The target was ribonuclease VapC from Sphingomonadaceae.

Target sequence: MTAPRFLLDTNILVYLIAGERDLLRDRVQQHEPGTIVTSTLCVAEALYGITDYDQKVALDRLLTVIEPLPFGMPEARRFPDVPFRRGKLDRFIAAHALATGLTIVTNNEADFADIPGLQIENWTQ

Starting minibinder sequence: NKRPRTPADKRNDDLLILEEFLLRIVRRYIRSLKGAGADPAKTRELQRVARELERRIPIRRAYAAR

All structures and binding effects described here were predicted by computation, and none was measured.

The first step, L22W in the binder's first helix, was flagged as probably indistinguishable from the starting design in predicted binding. Leu22 had rested against target Leu62, and the larger tryptophan also reached Arg61 and Val65. Nearby, however, binder Leu18 lost its contacts with target Ile17 and Ala58, so gains and losses may have cancelled. The starting design remained the parent sequence, on which the next mutations were made.

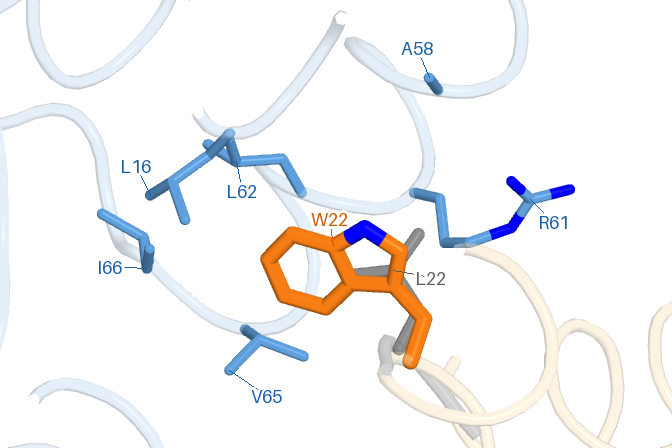
L22W is shown with the old side chain in gray, the new one in orange, and target residues including Arg61, Leu62 and Val65 in blue. These views use one predicted model apiece and draw its polar contacts as dashes; the discussion ignores those that don't recur across predictions.

The second step paired R11P with F21Y, which seemed to hurt modelled binding severely. Binder Arg11 had lacked a steady partner, whereas Phe21 had lain against target Leu16, Arg25, Val28 and Gln29. The variant could not be placed reliably on the target. Proline can disrupt a helix, and tyrosine adds a hydroxyl that needs accommodating, but this step could not separate the two effects. Neither mutation was kept.

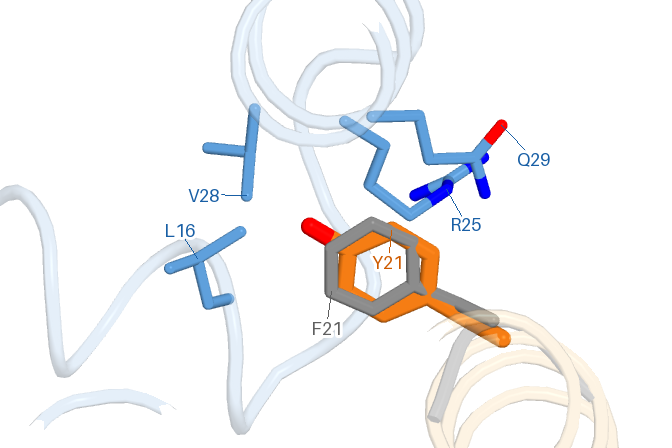
F21Y is shown with target Leu16, Arg25, Val28 and Gln29.

Incorporating R28Y, L46A and L53I was predicted to leave affinity about the same. Binder Arg28 had formed a salt bridge with target Glu32 and hydrogen bonds to the backbone of Gln29 and His31, while tyrosine simply leaned on Glu32 and Pro33. In the binder's second helix, Ala46 only grazed target Thr64, and Ile53 preserved the contact with Arg61. A new salt bridge from binder Arg11 to target Asp54 may have offset the losses. The parent sequence was retained.

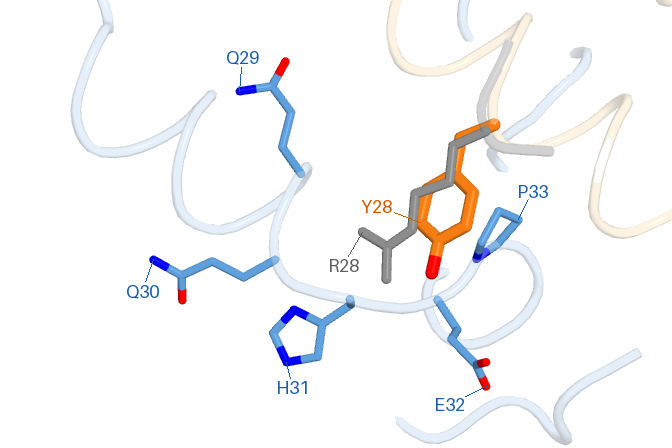
R28Y appears beside the target stretch from Gln29 to Pro33.

The Y29I form of the binder was predicted to grip the target less tightly and was dropped. Tyr29, in the first helix, had touched both Pro33 in a target loop and Val65 in a target helix. No dependable arrangement emerged for the mutant, but a shorter, branched side chain plausibly could not span those two residues as the ring had.

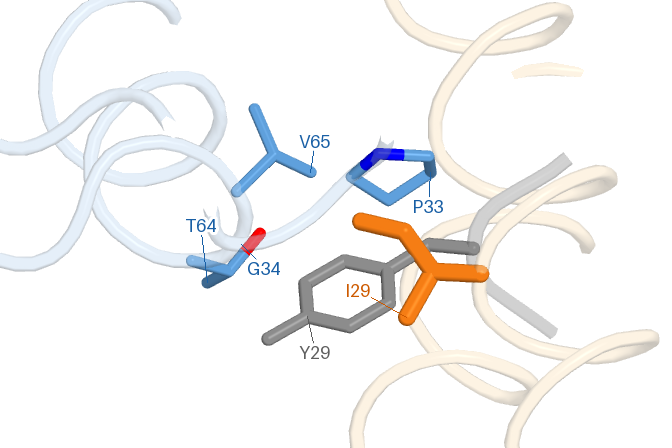
Y29I is drawn with target Pro33, Gly34, Thr64 and Val65.

Carrying I25V, K42E and R60I, the binder was greatly impaired in computed binding relative to the parent sequence. Binder Ile25 had contacted target Gln29 and Val65, Lys42 had hydrogen-bonded to the backbone of target Thr64, and Arg60 had paired with target Asp54. The new complex was too uncertain for its contacts to be read. Each mutation removed something potentially useful (bulk, a hydrogen-bond donor or a complementary charge), so none could be blamed alone, and all were discarded.

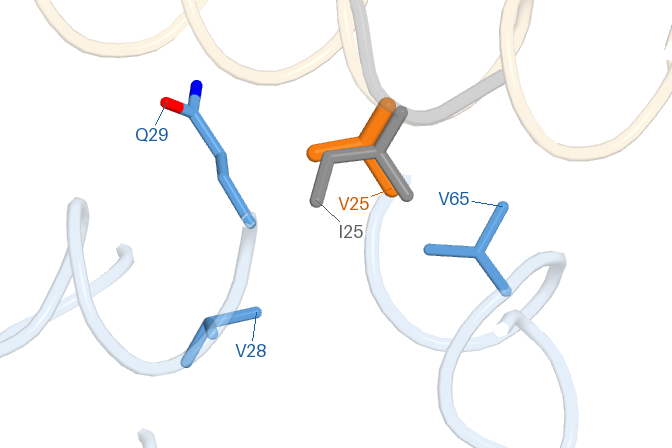
I25V is shown near target Val28, Gln29 and Val65.

K42G, tried alone, was flagged as probably far looser than the parent sequence in predicted binding and was not kept. Glycine removed the second-helix side chain that had reached the backbone of target Thr64, and the binder's placement became uncertain. Losing that hydrogen bond may have mattered, although glycine's flexibility could also have destabilized the helix.

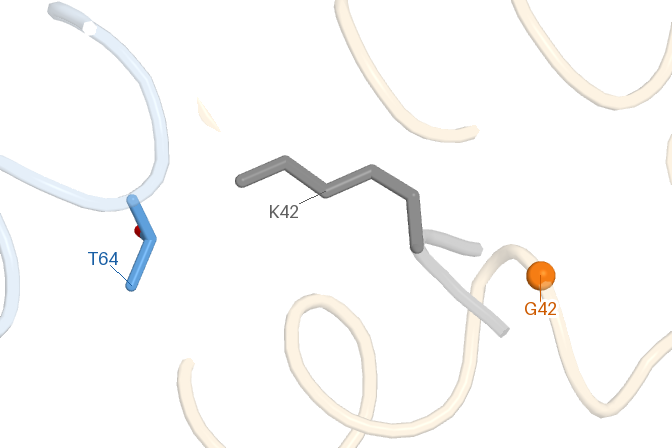
K42G is shown with target Thr64.

The next step combined S32Q and R56D, which seemed to help modelled binding greatly. Binder Ser32 had scarcely reached target Pro33, whereas the longer glutamine touched Met1 and Pro33 and hydrogen-bonded to Thr2 and the Pro33 backbone. On the second helix, Arg56 had brushed target Arg61, placing two positive charges near each other, and aspartate formed a salt bridge there instead. Either mutation could have driven the gain, which came even though binder Arg55 now lay close to target Arg61. Both entered the parent sequence.

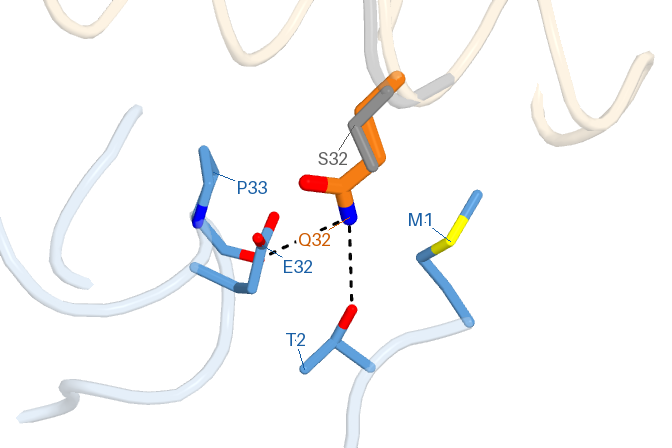
S32Q appears with target Met1, Thr2, Glu32 and Pro33.

Incorporating Q32M and K42H was expected to reduce affinity. Methionine kept the contact with target Pro33 but gave up glutamine's hydrogen bonds and its contact with Met1. Histidine, like lysine, bonded to the backbone of target Thr64, although it is shorter and usually uncharged. The visible losses were at binder position 32, but that did not establish them as the cause. The parent sequence stayed as it was.

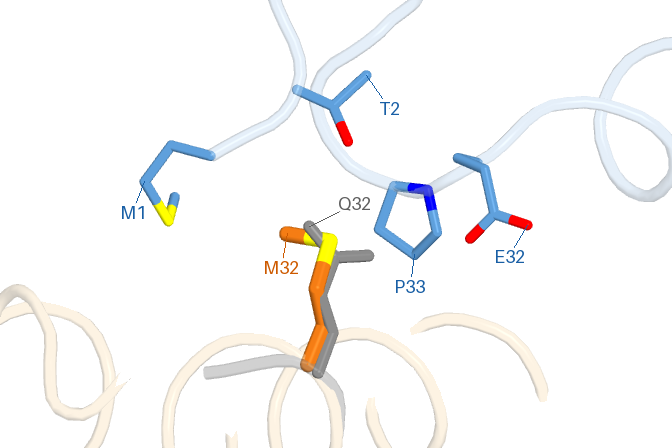
Q32M is drawn beside target Met1, Thr2, Glu32 and Pro33.

The L18F form of the binder was predicted to grip the target more tightly. In the parent sequence, Leu18 on the first helix had rested only on target Ile17, while phenylalanine reached Leu16, Ile17, Ala58 and Leu62. The broad ring probably filled this nonpolar patch between target helices more completely, shielding more of it from water. L18F was carried forward.

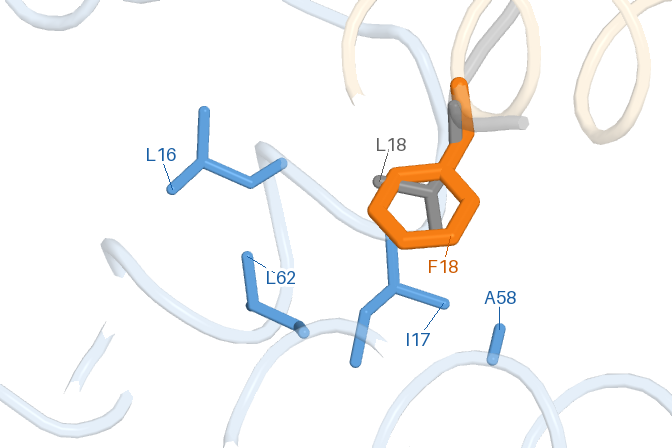
L18F is shown among target Leu16, Ile17, Ala58 and Leu62.

Carrying E45V, the binder was essentially unchanged in computed binding. Glutamate and valine at this second-helix position both lay against target Thr64, which suggested that the contact did not depend on a negative charge. The parent sequence kept Glu45.

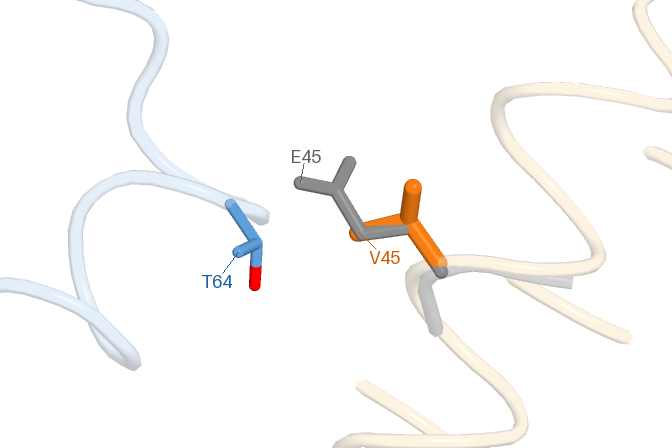
E45V is shown next to target Thr64.

A step with three first-helix mutations, I17T, R24H and I25L, was flagged as probably no different from the parent sequence in predicted binding. Threonine kept isoleucine's contacts with target Gly19 and Arg25. Histidine settled against target Gln29, which binder Arg24 had by then only skimmed, and leucine added target Val28 to the existing contacts with Gln29 and Val65. Much the same surface stayed covered, which may explain the tolerance. None of the three was adopted.

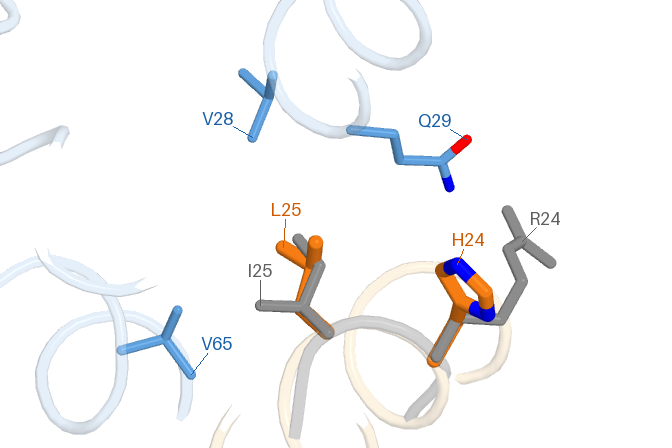
I25L and R24H appear with target Val28, Gln29 and Val65.

F21Y, now on its own, seemed to hurt modelled binding. Tyrosine retained phenylalanine's contacts with target Leu16, Arg25, Val28 and Gln29 and even added a hydrogen bond to the Arg25 backbone, so the contacts did not explain the decline. One possibility was that removing the hydroxyl from water cost more than the new bond repaid. That would also fit the earlier pairing with R11P, and Phe21 stayed.

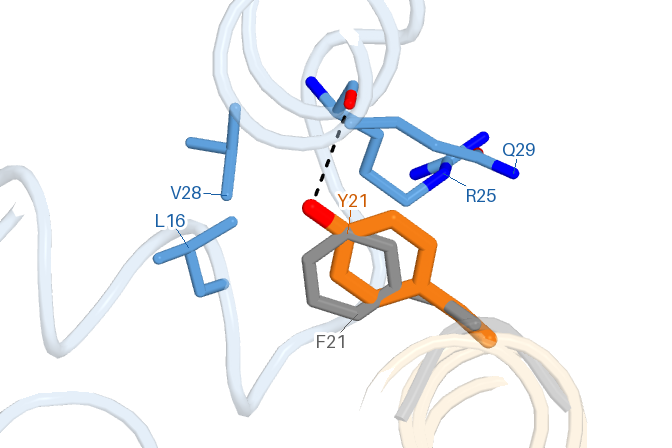
F21Y is drawn among target Leu16, Arg25, Val28 and Gln29.

Incorporating L53W and R55F in the second helix was predicted to reduce affinity sharply. Tryptophan touched target Arg61 as leucine had, and phenylalanine removed a positive charge near that arginine without finding a steady partner. Meanwhile, binder Glu45 lost contact with target Thr64, and binder Val49 lost both Arg61 and Thr64. The added bulk may have pushed this helix out of position, outweighing any relief from repulsion. The pair was set aside.

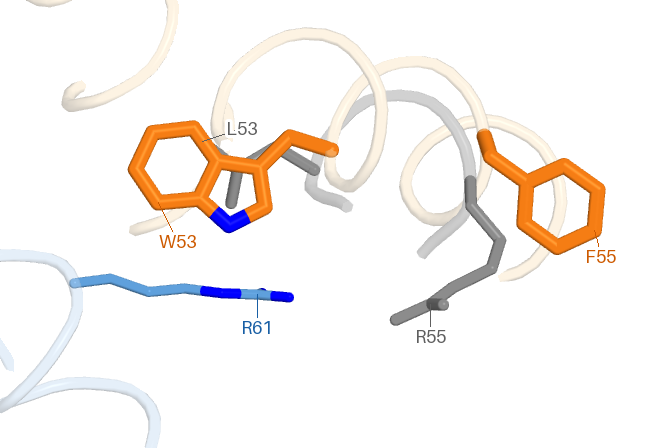
L53W and R55F are shown with target Arg61.

The Q32L form of the binder was predicted to grip the target about as tightly as the parent sequence. Leucine lost the hydrogen bond to target Thr2 but lay against Glu32 and Pro33. Binder Arg28, in turn, exchanged its salt bridge with target Glu32 for a hydrogen bond to the His31 backbone. Glutamine's polar group therefore appeared replaceable in this setting, a reason for caution in blaming Q32M for the earlier decline. Gln32 was retained.

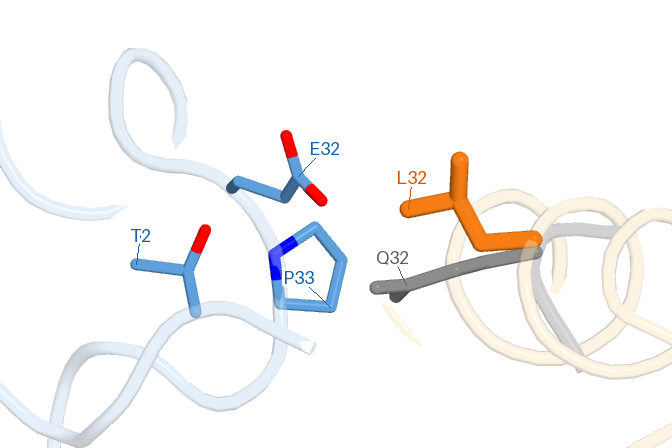
Q32L appears beside target Thr2, Glu32 and Pro33.

Carrying E19L and L53F, the binder was impaired in computed binding relative to the parent sequence. Glu19 on the first helix had formed a salt bridge with target Arg61, whereas leucine made no lasting contact. Phenylalanine still touched Arg61, but binder Asp56 lost its own bridge to that residue. Weaker charge pairing was a plausible cause, as was crowding by a ring at position 53. Neither mutation was kept.

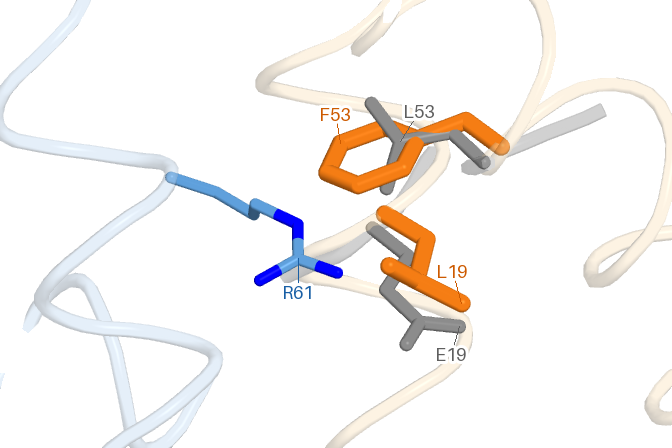
L53F and E19L are drawn with target Arg61.

The combination of R11K, R24P and I25Y was flagged as probably tighter than the parent sequence in predicted binding. Binder Arg11 had hardly met target Asp52, whereas lysine formed salt bridges with both Asp52 and Asp54. Tyrosine kept isoleucine's contacts with target Gln29 and Val65 and added Val28 and Pro33. Proline, like the arginine before it, made only glancing contact with target Gln29. The new charge pairs and wider packing may have outweighed contacts lost by binder Leu22 and Leu53, but no mutation was isolated, and the result did not show that proline itself suited this helix. All three were carried forward.

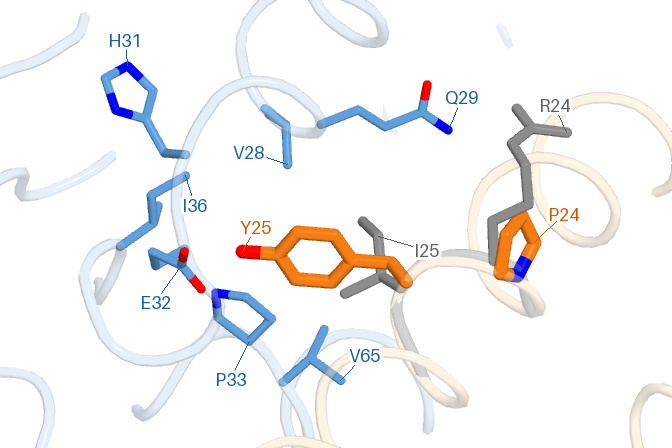
I25Y and R24P are shown with target residues including Val28, Gln29, Pro33 and Val65.

The best design overall thus carried R11K, L18F, R24P, I25Y, S32Q and R56D. It was predicted to bind far better than the starting design, and its interface was modelled with confidence.

Final sequence: NKRPRTPADKKNDDLLIFEEFLLPYVRRYIRQLKGAGADPAKTRELQRVARELERDIPIRRAYAAR

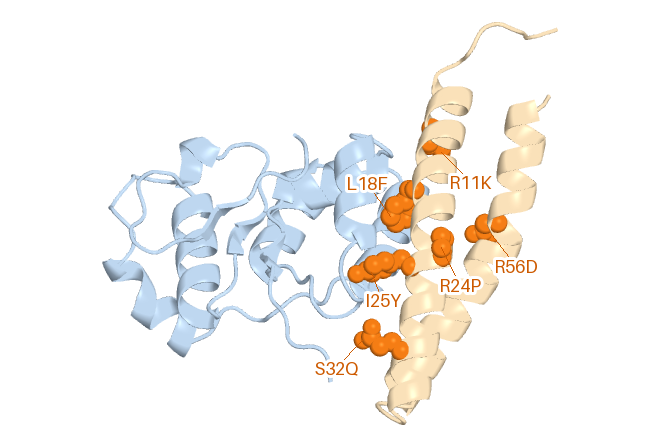
The whole final complex is shown with the target in pale blue, the binder in pale orange, and side chains that differ from the start as orange spheres.

Taken together, the predictions favored a first helix that laid aromatic side chains along the target. Phe18 covered the nonpolar patch at target Leu16, Ile17, Ala58 and Leu62, Phe21 sat beside target Leu16 and Val28, and Tyr25 and Tyr29 spanned target Pro33 and Val65. Single mutations supported the choices at positions 18, 21 and 29, while Tyr25 was tested only in combination.

Around that core, the favored designs offered complementary polar groups: Lys11 toward target Asp52 and Asp54, the acidic Glu19, Glu52 and Asp56 around target Arg61, and Lys42 donating a hydrogen bond to the target's Thr64 backbone. Binder position 32 accepted either glutamine or leucine against target Pro33, and positions 22 and 45 also tolerated the replacements tried. The predictions argued against a hydroxyl on the ring at 21, isoleucine at 29 and glycine at 42. Less directly, because these mutations came in pairs, they also disfavored large aromatic side chains at 53 and removal of the acid at 19.